# Nanobody design against a CEMIP domain

This site on CEMIP (UniProt Q8WUJ3) sets exposed hydrophobic side chains beside arginines, a lysine and a glutamate. A binder has to cover the greasy surface without burying those charges unpaired. Every structure and binding outcome here is computed, and none is measured.

Target sequence: NDFAYIEVDGKKYPSSEDGIQVVVIDGNQGRVVSHTSFRNSILQGIPWQLFNYVATIPDNSIVLMASKGRYVSRGPWTRVLEKLGADRGLKLKEQMAFVGFKGSFRPIWVTLDTEDHKAKIFQVVPIPVVKKKKL

Starting nanobody (VHH): QVQLVESGGGLVQPGGSLRLSCAASGFTFSDYDMTWVRQAPGKGPEWIAYIYDSGDTMEDDSTKGRFTISRDNAKNTLYLQMTSLKPEDTALYYCARGFSEWSPFDHRGPGTQVTVSS

Predicted complex (target, then binder):
């Protein structure tokens, strides 16, 4: 199945464009506050739109990311994964799914799954909101 | 005001070496990741290398081993050491700011031309 989406508390956030989709959840209330996609043309070169977007995410936010189709799996854009809790020097495969956090510490639930066929994360974050993400 | 000014380009023979410099002013250089990008005529921009505020680096595979990015925070200067230059490296090379949590990231310099030709 060639679907790519992010699901939070039963609600799906599909993407129509190849690239990376991003969902931001307020970590205090557990509510989705934005859903944005970054097509491959933005991820190439210097991805100022993505960098600025991530820089403006408030602290204490849960940040979900998922690949759609063929996406740019290398380059400077991957720096934002590190700012959201991913390990440095990570190597992305043809699919990725990520649960990250914008803040001063790294929660134990920060998770990256990257695979050639299918990347998938299901996660419950310890606030009053149950969070679910599928590819 | 934020300024980035590249220098060190020029004409070089295949197999030669060049060192590019990028002088930065108008911002706290040490707070920013920095990057080098090139653009050949008729092509889109091509990322070359990225350097973290910590000094760690990330390099594109196509130039890995030949190009080295570095920075000197005391001099507010970013460097690109290029070796084993090939004609396909001919392009306008420019520096730009990378990720930072402090301000928008859409500033780059005007570039310095590198031409590799016999």
């Amino acid at each position: 199945n060639d679907f790519a989406y992010i699901e939070v508390d039963g609600k799906k956030y599909p993407s129509s464009e190849d690239g990376i989709q991003v969902v931001v959840i307020d970590g205090n209330q557990g509510r989705v506050v934005s859903h944005t996609s970054f097509r491959n043309s933005i991820l190439q070169g210097i991805p100022w739109q993505l960098f600025n977007y991530v820089a403006t995410i408030p602290d204490n936010s849960i940040v979900l990311m998922a690949s759609k189709g063929r996406y740019v799996s290398r380059g400077p854009w991957t720096r934002v994964l590190e700012k959201l809790g991913a390990d440095r020097g990570l190597k992305l495969k043809e699919q990725m799914a990520f649960v990250g956090f914008k803040g001063s510490f790294r929660p134990i639930w920060v998770t990256l799954d990257t695979e050639d066929h299918k990347a998938k994360i299901f996660q419950v974050v310890p606030i009053p909101v149950v969070k679910k993400k599928k590819l | 005001q934020v300024q980035l000014v590249e220098s060190g380009g020029g004409l070089v023979q295949p197999g030669g070496s060049l060192r590019l410099s990028c002088a930065a002013s108008g911002f706290t250089f040490s707070d920013y990741d920095m990057t080098w990008v090139r653009q050949a005529p008729g092509k889109g921009p091509e990322w070359i290398a990225y350097i973290y505020d910590s000094g760690d680096t990330m390099e594109d595979d196509s130039t890995k081993g030949r190009f080295t990015i570095s920075r000197d925070n005391a001099k507010n200067t970013l460097y690109l050491q290029m070796t084993s230059l090939k004609p396909e490296d001919t392009a306008l090379y420019y520096c730009a700011r990378g990720f930072s949590e402090w301000s928008p990231f859409d500033h780059r310099g005007p570039g310095t031309q590198v031409t590799v030709s016999s």

Numbering is sequential along each chain and follows no antibody scheme. At the start, the binder's CDR3 covers the helical surface around target Trp48 and Phe51, CDR2 faces target Arg79, Glu82 and Arg88, and binder Thr35, Val37 and Ala96 surround target Ile46.

1. F99W/H107Y edits CDR3, where Phe99 rests against target Phe51, Val54, Arg79, Val80 and Lys83, and binder His107 grazes target Trp48. Following these edits, the binder is predicted to bind about as tightly as the start, which remains the running best. Trp99 keeps the old contacts and reaches target Ala55, while binder Tyr107 stays peripheral. The wider coverage brings no evident net gain in this pairing.

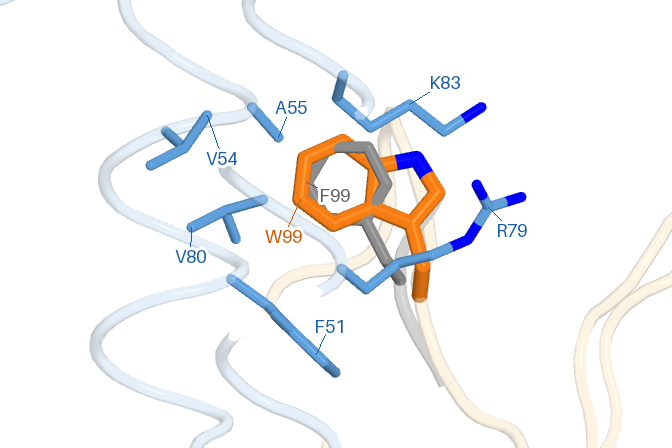
F99W, old side chain gray and new orange, with target Phe51, Val54, Ala55, Arg79, Val80 and Lys83 in blue. Here and below, any dashes link polar atoms that lie close in one sampled model; only those that persist from model to model count as bonds in the text.

2. F99W/W102K pairs the same Phe99 edit with replacement of CDR3's Trp102, which has no lasting target contact. Checked in silico, it looks like an upgrade and becomes the running best. Trp99 again adds target Ala55, binder Arg97 gains a backbone hydrogen bond with target Trp48, and binder Lys102 stays off the interface. Since F99W also appears in variant 1, lysine may help indirectly through the loop, but neither edit is isolated.

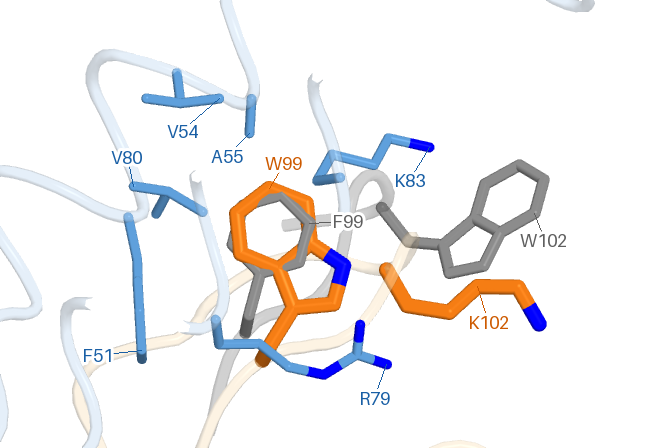
F99W/W102K with target Phe51, Val54, Ala55, Arg79, Val80 and Lys83.

3. Y32H/T35I/F105H/H107V spans CDR1 and CDR3. Tyr32 lies off the interface and Thr35 touches target Ile46. Phe105 contacts target Trp48, Phe51, Asn52 and Ala55, and binder His107 skims that tryptophan. Engineered into the running best, the edits roughly preserve predicted binding and are not kept. His105 retains only a backbone hydrogen bond with target Trp48, and binder Ile35 and Val107 make marginal contact. Gains elsewhere, including a salt bridge from binder Asp53 to target Arg79, may offset the lost packing.

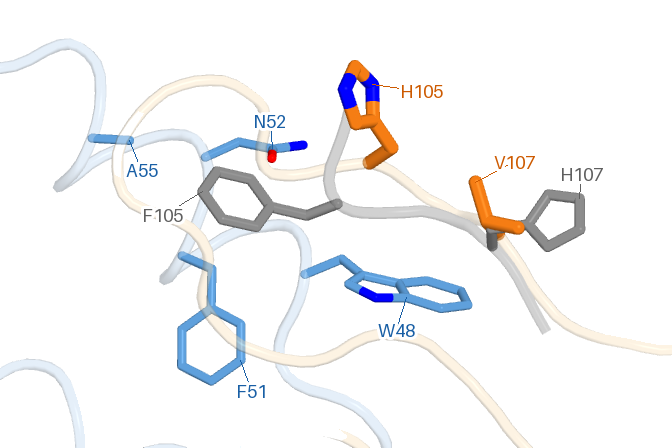
F105H/H107V with target Trp48, Phe51, Asn52 and Ala55.

4. E59R/P104Y replaces CDR2's Glu59, which has a backbone hydrogen bond with target Arg74, and CDR3's Pro104, which has no stable partner. In terms of modelled binding, the variant is on par with the running best and is set aside. Arg59 loses the hydrogen bond and Tyr104 only brushes target Asn52, so neither appears to add much interface.

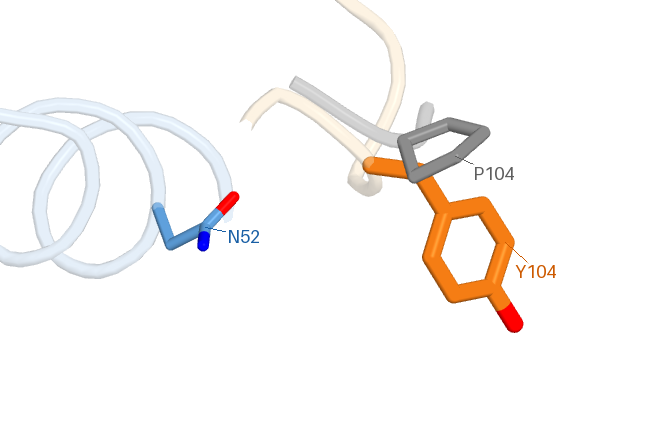
P104Y beside target Asn52.

5. H107Y alone changes the histidine at the edge of target Trp48. Predicted affinity is about maintained, and the running best stands. Tyr107 makes no lasting contact. Backbone hydrogen bonds with target Trp48 disappear while binder Asp53 pairs with target Arg79, possibly an even trade.

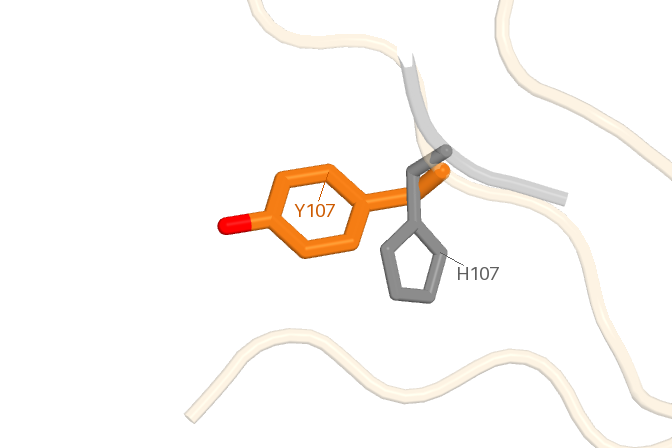
H107Y, with no target residue near enough to draw.

6. H107K puts a positive charge at the same position bordering target Trp48. The change leaves computed affinity essentially unaltered and is not carried forward. Lys107 grazes the tryptophan much as histidine does, suggesting that this side chain contributes little.

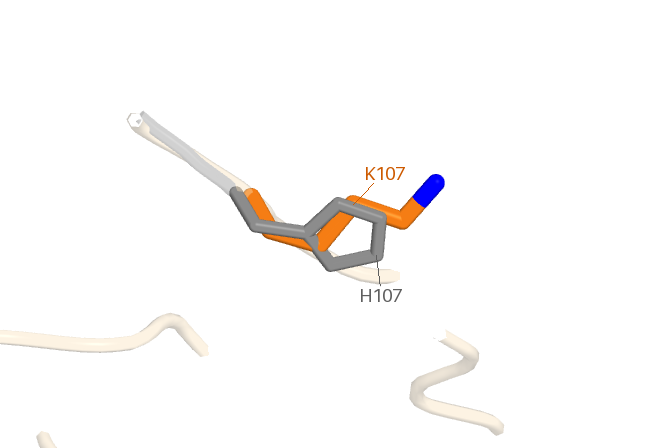
H107K, with no target residue in drawing range.

7. T35L/E59R/P104Y combines the edits of variant 4 with replacement of CDR1's Thr35, which lies against target Ile46. Following these edits, the binder is expected to bind slightly more tightly, and all three enter the running best. Leu35 spans target Ile46 and Pro76. Binder Arg59 keeps the backbone hydrogen bond with target Arg74, and binder Tyr104 brushes target Asn52. Only T35L separates this from variant 4, so leucine's longer nonpolar reach probably supplies the gain in this background.

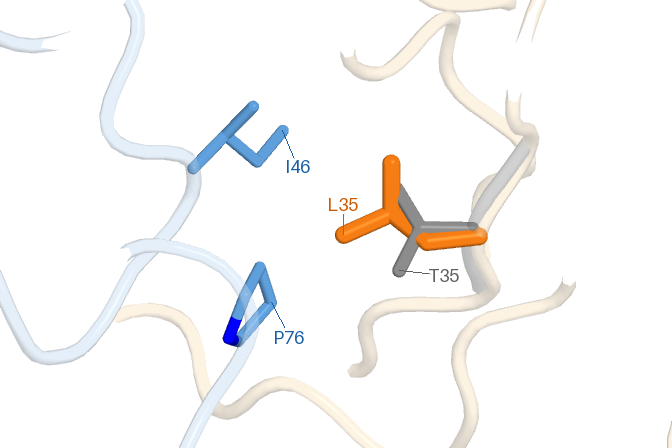
T35L with target Ile46 and Pro76.

8. Y52Q removes a CDR2 ring that lies against target Arg79, Glu82 and Arg88 and hydrogen-bonds to the glutamate. Checked in silico, it looks like a downgrade and is dropped. Gln52 hydrogen-bonds to all three but packs against only target Arg79. Exposed hydrogen bonds compete with water, and here they probably cannot replace a rigid ring lying along long charged side chains.

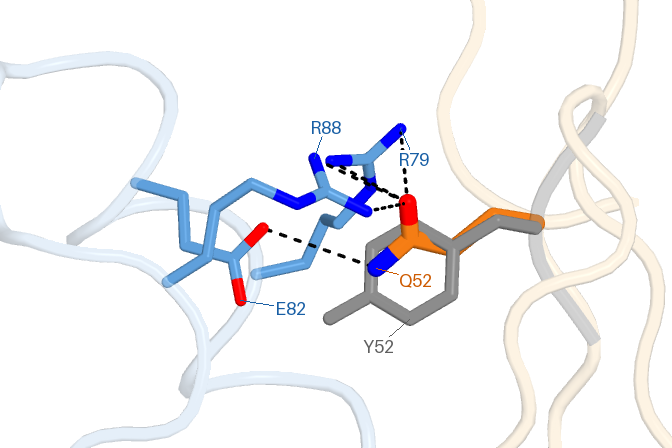
Y52Q with target Arg79, Glu82 and Arg88.

9. Y32H/F105H replaces the noncontacting Tyr32 along with Phe105, which covers target Trp48, Phe51, Asn52 and Ala55. Engineered into the running best, the pair slightly tightens predicted binding and is kept. Neither histidine holds a target contact, but binder Tyr50 reaches target Phe51, binder Tyr104 now lies against target Trp48, and binder Asp60 takes over from Asp61 in pairing with target Arg74. The interface may be resettling, though the contacts do not show which edit helps.

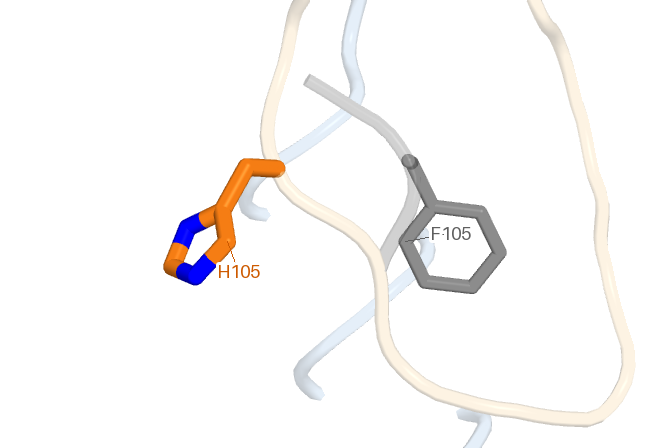
F105H, with the old binder laid onto the new pose and no target residue near enough to draw.

10. L35I/Y104W/H107Y alters Leu35, which spans target Ile46 and Pro76, and two CDR3 residues. Tyr104 meets target Trp48 and has a backbone hydrogen bond with target Asn52, while binder His107 is now free. In terms of predicted binding, the variant is inferior to the running best and is discarded. Ile35 keeps only target Pro76, and binder Trp104 rests on target Asn52 without tyrosine's tryptophan contact or hydrogen bond. Losses at either position could contribute.

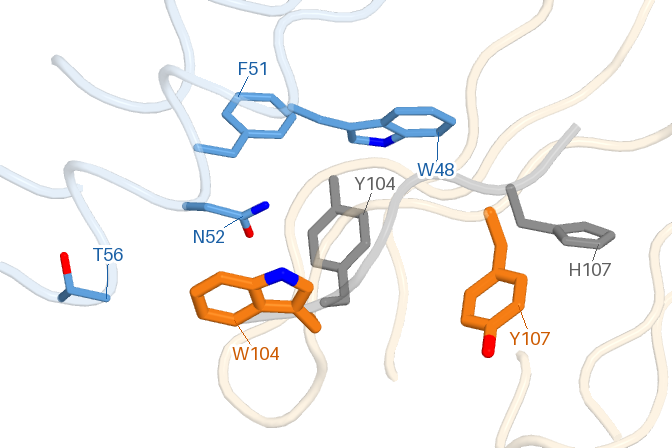
Y104W/H107Y with target Trp48, Phe51, Asn52 and Thr56.

11. L35M/H105R/H107Y changes the leucine on target Ile46 and Pro76 and two histidines without steady partners. Computed affinity worsens, so the running best stays. Met35 keeps both contacts, Arg105 and Tyr107 find none, and binder Tyr50 leaves target Phe51. Methionine's flexibility or the added charge may carry a cost, but the variant cannot separate them.

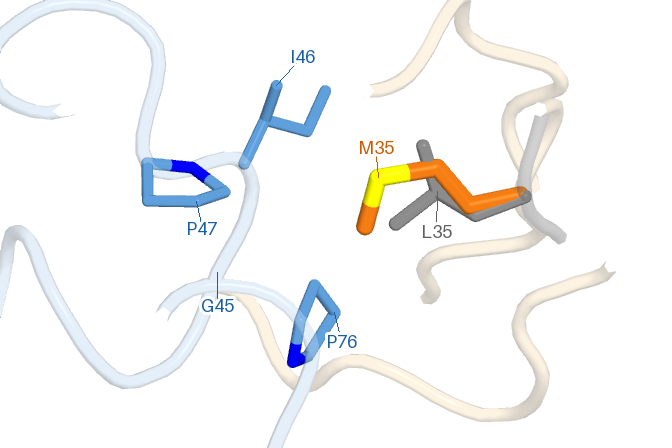
L35M with target Gly45, Ile46, Pro47 and Pro76.

12. L35I/H107V again edits the leucine spanning target Ile46 and Pro76, along with the binder's free His107. The change does not appreciably alter predicted affinity and is not adopted. Ile35 touches only target Pro76, and binder Val107 stays clear. Isoleucine thus seems tolerable, which casts suspicion on Y104W in variant 10 without isolating it.

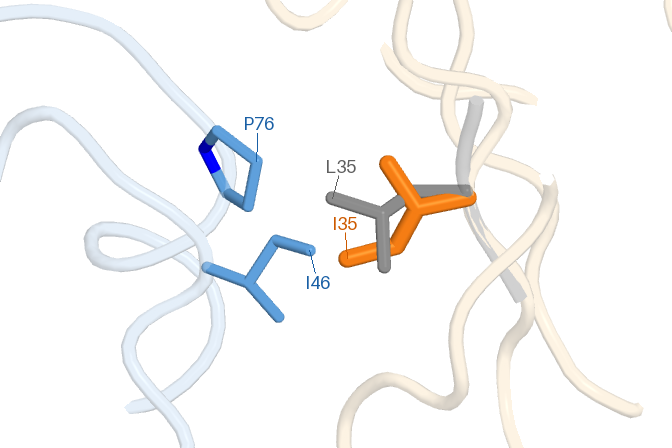
L35I with target Ile46 and Pro76.

13. L35F/H107Y puts aromatic rings in place of the leucine on target Ile46 and Pro76 and the unengaged histidine. Following these edits, the binder is predicted to bind less tightly, and neither is kept. Phe35 retains both contacts, but binder Ala96, Tyr50 and Asp60 lose target Ile46, Phe51 and Arg74, respectively. Since H107Y alone is neutral in an earlier background, crowding by phenylalanine is the likelier cause.

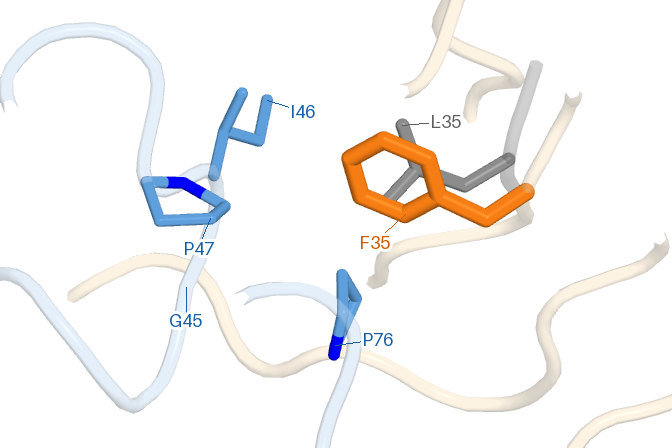
L35F with target Gly45, Ile46, Pro47 and Pro76.

14. A96Y/Y104H enlarges the CDR3 alanine touching target Ile46 and shrinks the tyrosine that meets target Trp48 and Asn52. Checked in silico, it looks like a step down and is dropped. Tyr96 still touches target Ile46. Binder His104 keeps the backbone hydrogen bond but leaves target Trp48, which also loses its hydrogen bond with binder Asp106. Poorer coverage of the tryptophan, added bulk at 96, or both may be responsible.

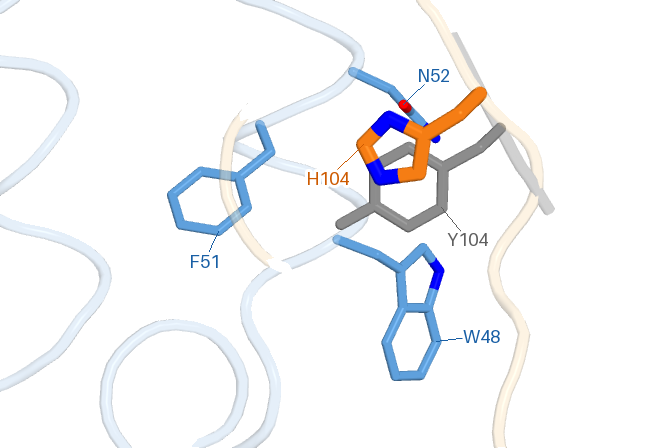
Y104H with target Trp48, Phe51 and Asn52.

The overall best is variant 9, carrying Y32H/T35L/E59R/F99W/W102K/P104Y/F105H. Its predicted binding is far better than the start's, with moderate confidence in the modelled interface.

Final sequence: QVQLVESGGGLVQPGGSLRLSCAASGFTFSDHDMLWVRQAPGKGPEWIAYIYDSGDTMRDDSTKGRFTISRDNAKNTLYLQMTSLKPEDTALYYCARGWSEKSYHDHRGPGTQVTVSS

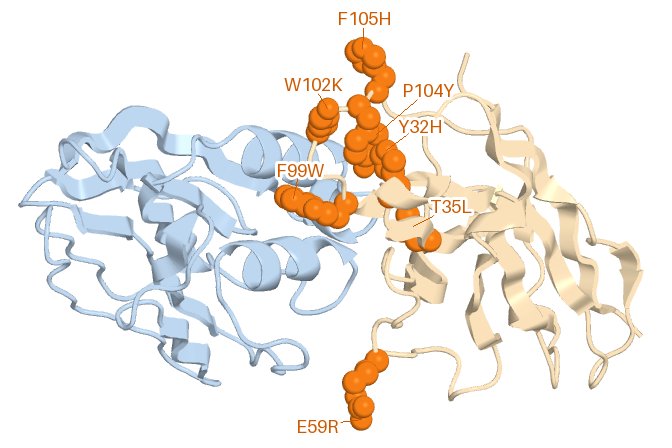
The final complex, target pale blue and binder pale orange, with side chains that differ from the start as orange spheres.

The predictions favor a medium-sized aliphatic residue, preferably leucine, at binder position 35 against target Ile46 and Pro76, supported by binder Val37 and a small Ala96. They also favor aromatic cover: binder Trp99 between the helices bearing target Phe51 and Val80, binder Trp47 and Tyr50 over target Pro76, binder Tyr104 on target Trp48, and binder Tyr52 across target Arg79, Glu82 and Arg88. Around these, the acidic binder residues Asp33, Asp56, Asp60 and Glu101 pair with target Arg79, Arg88, Arg74 and Lys83, respectively.

Binder positions 102 and 105 need no large hydrophobe in these models, and 107 appears to offer little. The predictions argue against trading the ring at 52 for glutamine's hydrogen bonds. Less certainly, because the edits come in combinations, they disfavor phenylalanine or methionine at 35, bulk at 96, arginine at 105, and tryptophan or histidine at 104.